# Engineering a nanobody against a Rhizobiaceae minor tail protein

The target, a minor tail protein from Rhizobiaceae (possibly one domain of it): MSSIKYYVAENGSYLGSWDTNPPSGSIEVPNPPDDARQVWDIAAEEWGAVPAPEPVQTEPVRVACALRVPVVDDVVQVIGGSYRVAAMMLMDTGTFLAILSENLGETAPYLIPNNGVSIEITEWGGDYAMLEIRDHAGGTLITPASFGFSLYSV

The starting nanobody: QVQLVESGGGLVQPGGSLRLSCAASGFTGPVVAMAWFRQAPGKEREGVSWLISTGGSTTYVDSVKDRFTISRHNANNTVYLQMNMLKPEDTAIYYCAALVVDYDDGVITAYAYWGQGTQVTVSS

A model of the two together, with the target as the first chain:
């Protein structure tokens, strides 16, 4: 029978198996681990616990957007690249009502701005969102000349 | 010739009630929201309540929540604001507003149309 042997590094990390010429400084162990992430405890002469599985990440889904929203003389327009945004209205300095073309559910999506302002959803009703837009430095409500955003499911 | 006509304002004692009405006509495009705004002396105009036409949701500024109710009667295209437990701080001119969408060449523009306003005074 070929004398395949199993080796760990000095820190207990599994290196693999060799029949000849294992890595310099490696330590022979009697068996391979059940999971290569297990660490050999040299003092106890046993494999440590199997690590917890990595969390499964789901890709965010874009559920709405208004990619370019110019504001000229307090008139709000939605130009090109809109999806499920039916209208935008300036309610007060830095405060906007976004009206959606359909109800997107009770759970508020998260918002990513398309420019260097801070945009927060302050109220979510499924078919509308109240938004506050602030400069990122001072927390002051501002009405920018143009902005954009996308909404993602959580 | 969009017209918004408010009625129902007046003088009332603290703790009293009023119902404002807004009769709306003449829209040239879809109305996506109806709203009530108010402007107190020396203050900026603020939103009070919204009725979202696409899903029928209603919302309110925190200071009037649980006291004011916005509603609509579809048969006569009239929006109401029922105001209960009125406080001196509710004293203001109340405006009805309609948010109307114009869609032209890939551009969505929303315009607010405003009524003339109705005075509400809450005083002993």
């Amino acid at each position: 029978m070929s004398s395949i042997k199993y080796y760990v590094a000095e820190n207990g990390s599994y290196l693999g198996s060799w029949d000849t010429n294992p890595p310099s400084g490696s330590i022979e162990v009697p068996n391979p681990p059940d999971d290569a992430r297990q660490v050999w405890d040299i003092a106890a002469e046993e494999w440590g616990a199997v690590p917890a599985p990595e969390p499964v990440q789901t890709e965010p889904v874009r559920v709405a957007c208004a990619l370019r929203v110019p504001v000229v003389d307090d008139v709000v327009q939605v130009i090109g690249g809109s999806y499920r945004v039916a209208a935008m209205m300036l309610m007060d300095t830095g405060t906007f009502l976004a009206i959606l073309s359909e109800n997107l559910g009770e759970t508020a999506p998260y918002l990513i701005p398309n420019n260097g302002v801070s945009i927060e959803i302050t109220e979510w009703g499924g078919d509308y969102a109240m938004l506050e837009i602030r400069d990122h430095a001072g927390g002051t409500l501002i009405t920018p000349a143009s902005f954009g955003f996308s909404l993602y499911s959580v | 010739q969009v017209q918004l006509v408010e009625s129902g304002g007046g003088l009332v004692q603290p703790g009293g009630s009023l119902r404002l009405s807004c009769a709306a006509s003449g829209f040239t495009g879809p109305v996506v929201a109806m709203a009530w705004f108010r402007q107190a002396p020396g203050k900026e105009r603020e939103g009070v309540s919204w009725l979202i036409s696409t899903g029928g949701s209603t919302t309110y500024v925190d200071s009037v929540k649980d006291r004011f109710t916005i509603s609509r009667h579809n048969a006569n295209n009239t929006v109401y604001l029922q105001m209960n437990m009125l406080k001196p701080e509710d004293t203001a001119i109340y405006y009805c507003a309609a948010l109307v969408v114009d869609y032209d060449d890939g551009v969505i523009t929303a315009y607010a149309y405003w009524g003339q306003g109705t005075q509400v005074t809450v005083s002993s």

The site spans several target strands and neighboring loops. The nanobody's CDR3 lies along target Gln77 to Ile79 and reaches Met89, part of a hydrophobic patch with Met91 and Ile99. CDR2 meets a more polar region around target Glu123, Asp127 and Tyr128.

All structures and binding changes here are computed predictions, not laboratory measurements. Residues are numbered sequentially, not by an antibody scheme. Every mutation is in the binder, and each variant is compared with the parent, the best design so far.

## Variant 1

Gly106 to Met, Ile108 to Tyr and Tyr111 to Leu together draw a predicted call of no real difference. Tyr108 rests against target Ala86 but gives up isoleucine's packing and backbone hydrogen bond with Val78. Neither Met106 nor Leu111 finds a lasting partner. The new packing may offset the losses, and the parent is retained.

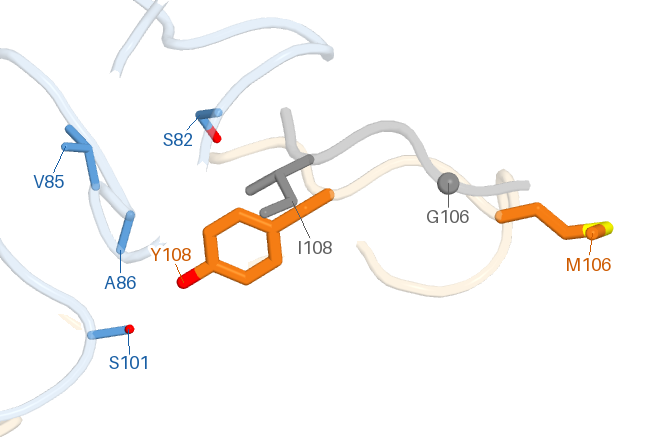
Ile108 to Tyr and Gly106 to Met near target Val85 and Ala86, with the old binder superposed on the new pose (old side chains gray, new orange, target blue). Only one of the repeated predictions is pictured each time, with dashes for its possible hydrogen bonds; the description keeps to bonds found in a majority of the models.

## Variant 2

Gly55 to Ala, Gly56 to Glu and Ser57 to Ile are evaluated together, and the prediction is strongly unfavorable. In the parent, Gly55 and Ser57 hydrogen-bond to target Asp127. The variant cannot be placed reliably, but removing a hydroxyl and adding a negative charge beside that aspartate are plausible causes. The parent stays.

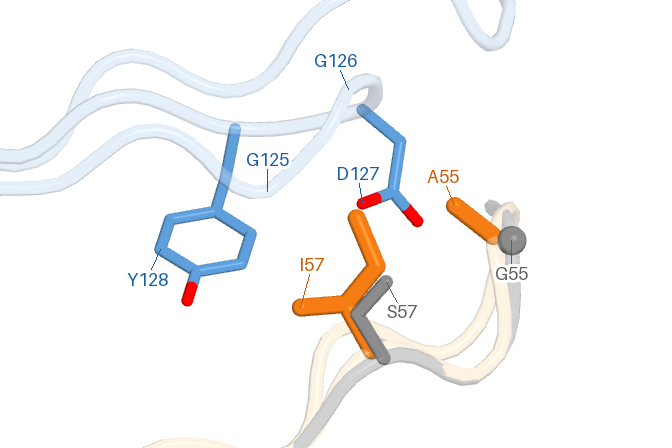
Ser57 to Ile and Gly55 to Ala, superposed on the parent's pose near target Asp127 and Tyr128.

## Variant 3

Introduced together, Ile52 to Phe and Ile108 to Thr are a predicted improvement for binding. Phe52 keeps target Tyr128 and trades Asp127 for Leu97 and Ile99, natural partners for a nonpolar ring. Thr108 loses packing against target Val78 but preserves the backbone hydrogen bond. Either mutation could be responsible, and both are carried forward.

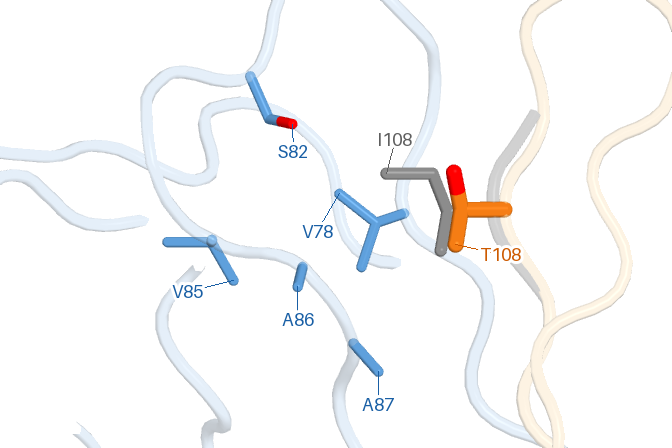
Ile108 to Thr beside target Val78 and Ala86.

## Variant 4

For the variant with Phe52 to Leu and Thr54 to Arg, predicted affinity falls sharply. The parent's Phe52 sits against target Leu97, Ile99 and Tyr128, while Thr54 hydrogen-bonds to the backbone of target Leu100. No trustworthy model of the new complex emerges, though a long arginine seems unlikely to reproduce threonine's close fit. Both mutations are dropped.

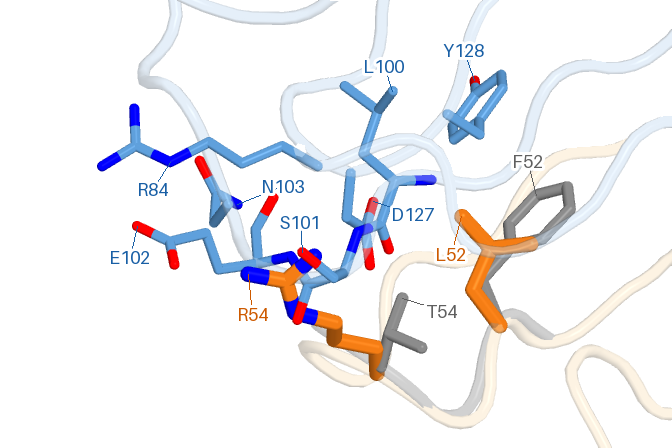
Thr54 to Arg and Phe52 to Leu, superposed on the parent's pose near target Leu100, Ser101 and Tyr128.

## Variant 5

Ala110 to Ser with Ala112 to Leu makes predicted binding stronger. The alanines only graze the target, and neither replacement holds a consistent contact in this model. Elsewhere, binder Trp50 gains packing against target Met89, and binder Leu99 against target Ile99, so the benefit may be indirect. This variant becomes the parent.

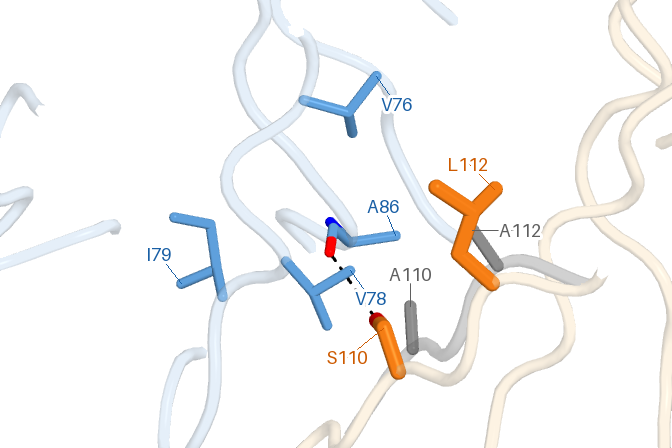
Ala110 to Ser and Ala112 to Leu near target Val76 and Val78, with the old binder superposed on the new pose.

## Variant 6

For Phe52 to Ile, Ser53 to Leu and Val107 to Ile, the computed call is better. Ile107 lies against target Gln77 and Ile79, where the parent's valine has no stable hold. Ile52 exchanges target Leu97 for Asp127, and position 53 stays clear of the target. The added CDR3 packing may help, but no mutation is isolated. All three are kept.

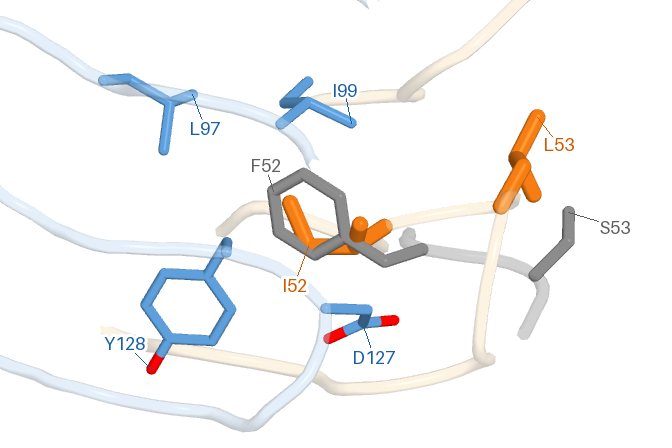
Phe52 to Ile and Ser53 to Leu, with target Leu97, Ile99, Asp127 and Tyr128.

## Variant 7

Ser57 to Gln and Gly106 to Ala are assessed as a pair, and the prediction is strongly unfavorable. Ser57 hydrogen-bonds to target Asp127 and the backbone of Gly125, whereas the longer glutamine merely leans on Asp127 and Tyr128. Ala106 preserves the backbone bond to target Gly80, making position 57 the likelier cause. The parent stands.

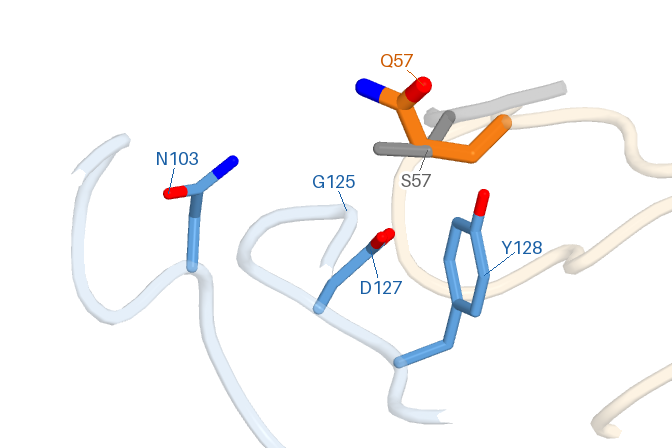
Ser57 to Gln beside target Gly125, Asp127 and Tyr128.

## Variant 8

In this binder, Thr59 to Asp with Gly106 to Leu is a large predicted setback. Thr59 hydrogen-bonds to target Glu123. Aspartate bonds to Tyr128 instead and puts its negative charge near the glutamate. Repulsion probably unsettles CDR2, where Gly56 and Ser57 also lose hydrogen bonds, while Leu106 still bonds to target Gly80. Neither mutation is kept.

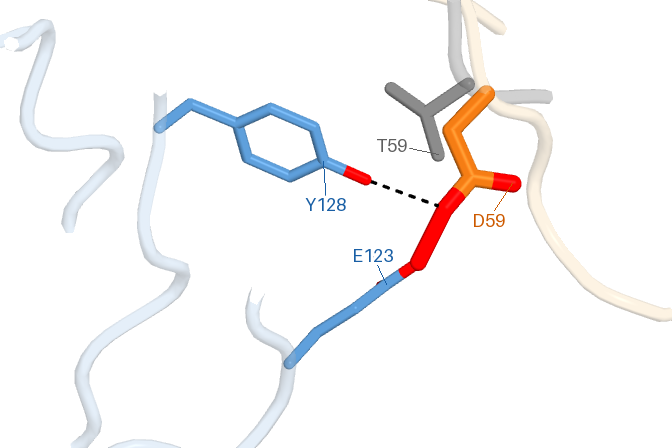
Thr59 to Asp beside target Glu123 and Tyr128.

## Variant 9

With Ile52 to Val, Ser110 to Lys and Leu112 to Asp, modelled affinity falls steeply. In the current parent, Ser110 hydrogen-bonds to the backbones of target Val76 and Met88, and Leu112 touches Met89. The charged replacements lose these contacts, while Val52 keeps isoleucine's partners. Charge appears poorly suited to this largely nonpolar surface, and the parent is unchanged.

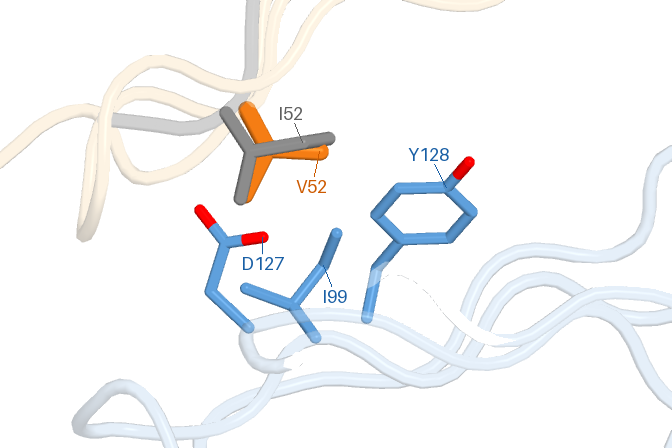
Ile52 to Val beside target Ile99, Asp127 and Tyr128.

## Variant 10

Leu99 to Phe with Thr109 to Leu makes predicted binding weaker. Phe99 adds target Met91 to its contact with Met89, but binder Ile52 loses target Ile99. Leu109 still touches target Gln77 yet lacks the hydroxyl to hydrogen-bond with it. These losses may outweigh the added packing, and the variant is set aside.

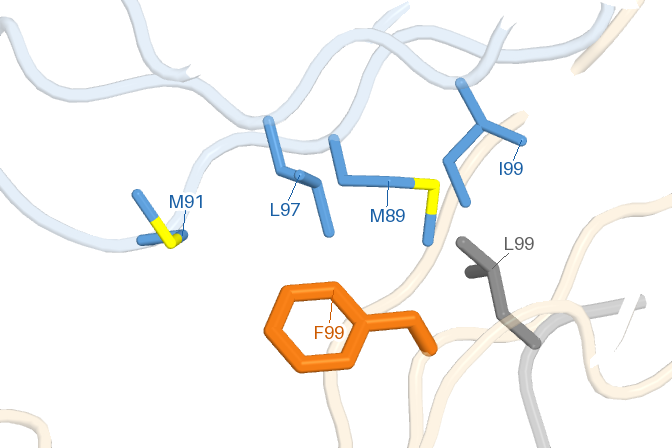
Leu99 to Phe among target Met89, Met91, Leu97 and Ile99.

## Variant 11

For Ile52 to Val and Thr108 to Leu, the computed call is worse. Leu108 keeps the backbone bond to target Val78 and adds packing against Val78 and Ala86. The shorter Val52 no longer reaches target Ile99, which may contribute, although the contacts do not settle the cause. The parent remains.

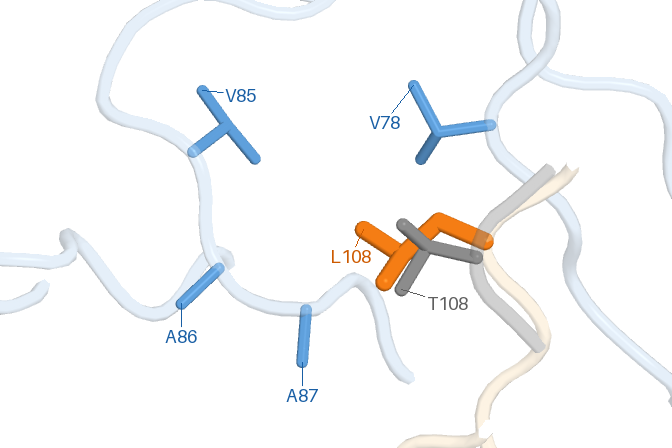
Thr108 to Leu beside target Val78 and Ala86.

## Variant 12

Thr54 to Tyr and Gly55 to Tyr are evaluated jointly, and the predicted effect is strongly unfavorable. Tyr54 only brushes target Leu100, losing threonine's hydrogen bond and packing. Tyr55 contacts target Glu102 and Asp127 but forfeits glycine's backbone bond to Asp127. Binder Gly56 and Ser57 lose bonds too, suggesting that this turn cannot accommodate both rings. The pair is discarded.

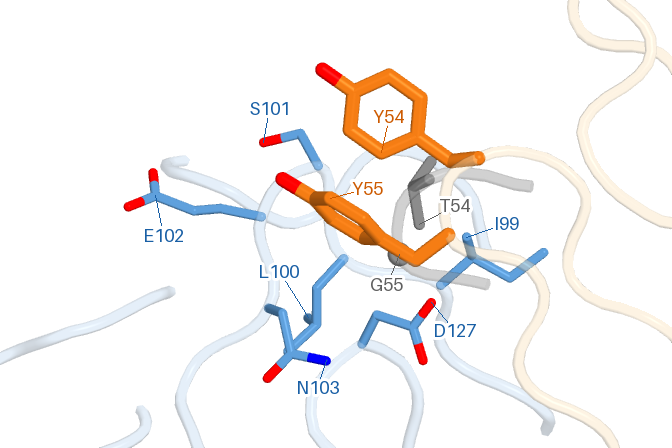
Thr54 to Tyr and Gly55 to Tyr near target Leu100, Glu102 and Asp127.

## Variant 13

Introduced into the parent, Leu99 to Ile and Ile107 to Val are a predicted improvement. Binder Ile99 retains target Met89 and also reaches target Ile99, which binder Ile52 releases. Val107 keeps target Gln77 and Ile79. The different branching at position 99 may suit the hydrophobic patch, though it is not tested alone. Both mutations go forward.

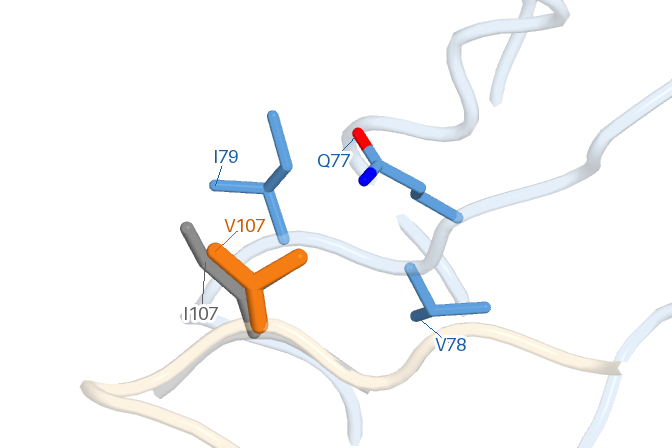
Ile107 to Val beside target Gln77, Val78 and Ile79.

## Variant 14

For the variant with Ala33 to Ser, Ile52 to Val and Ser57 to Gly, expected affinity drops sharply. Positions 33 and 52 keep the same neighbors. Gly57 retains a backbone bond to target Asp127 but loses serine's other bonds to Asp127 and Gly125, along with its packing against Tyr128. The missing serine side chain is the likeliest explanation, and the parent is retained.

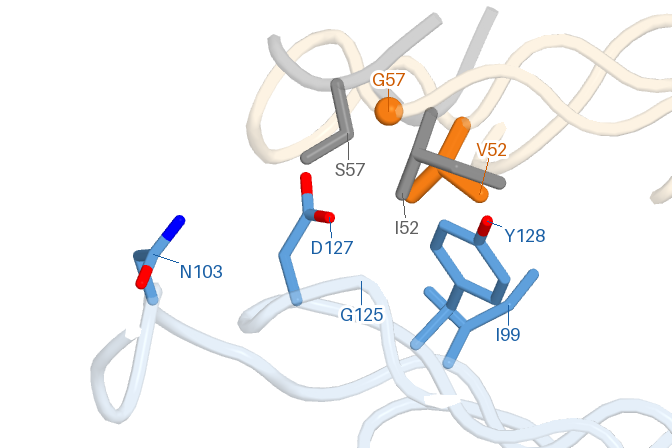
Ser57 to Gly and Ile52 to Val near target Gly125, Asp127 and Tyr128.

## Variant 15

Leu53 to Ser with Val107 to Ile makes predicted binding much weaker. Neither residue at 53 engages the target, and both at 107 touch Gln77 and Ile79. Binder Thr54 loses its packing against target Ile99, but the contacts hardly explain so large a change. Leu53 may help shape CDR2. The parent stays.

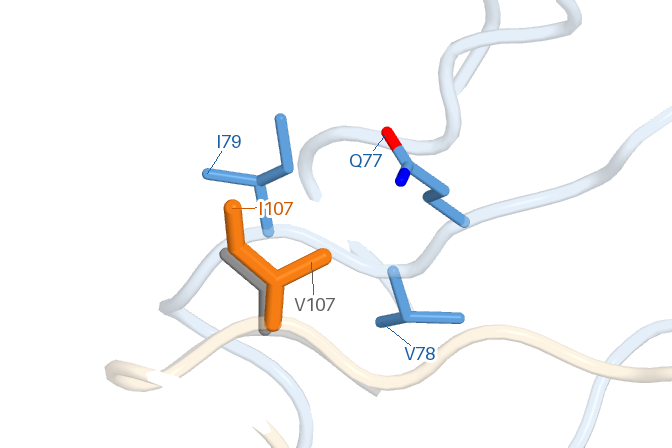
Val107 to Ile beside target Gln77, Val78 and Ile79.

## What the target wants from a binder

The best design overall is variant 13: QVQLVESGGGLVQPGGSLRLSCAASGFTGPVVAMAWFRQAPGKEREGVSWLILTGGSTTYVDSVKDRFTISRHNANNTVYLQMNMLKPEDTAIYYCAAIVVDYDDGVTTSYLYWGQGTQVTVSS

It is predicted to bind far better than the starting nanobody, with a confidently modelled interface. Its net mutations are Ser53 to Leu, Leu99 to Ile, Ile108 to Thr, Ala110 to Ser and Ala112 to Leu.

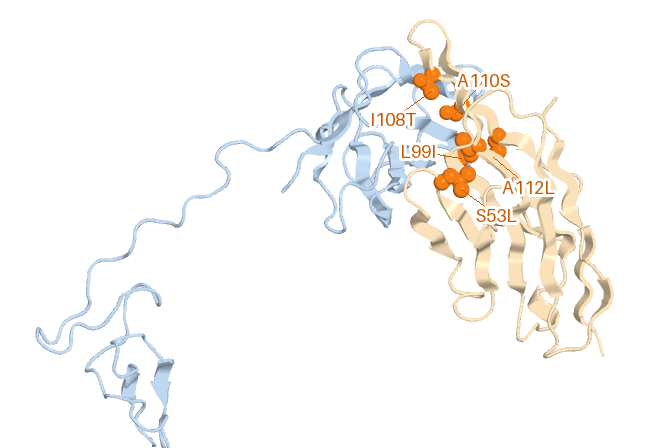
The final complex, with the target pale blue, the binder pale orange and side chains that differ from the start as orange spheres.

In CDR2, the predictions favor small residues that form hydrogen bonds: Thr54 to the backbone of target Leu100, Gly55 and Gly56 to Asp127, Ser57 to Gly125 and Asp127, and Thr59 to Glu123. Isoleucine or phenylalanine at 52 supplies packing against target Tyr128, and Leu53 appears worth keeping despite its lack of direct contact.

In CDR3, they favor backbone pairing of Gly106, Thr108 and Ser110 with target Gly80, Val78 and Val76. Val107 packs alongside, and Thr109 offers a hydroxyl to target Gln77. Hydrophobic binder residues Trp50, Ile99 and Leu112 cover the patch around target Met89 and Met91.

The predictions disfavor variants with bulky residues at 54 and 55, replacements for Ser57, valine at 52, acids near target Glu123 or Asp127, or charges at 110 and 112. Because the mutations come in groups, each of these preferences remains an inference.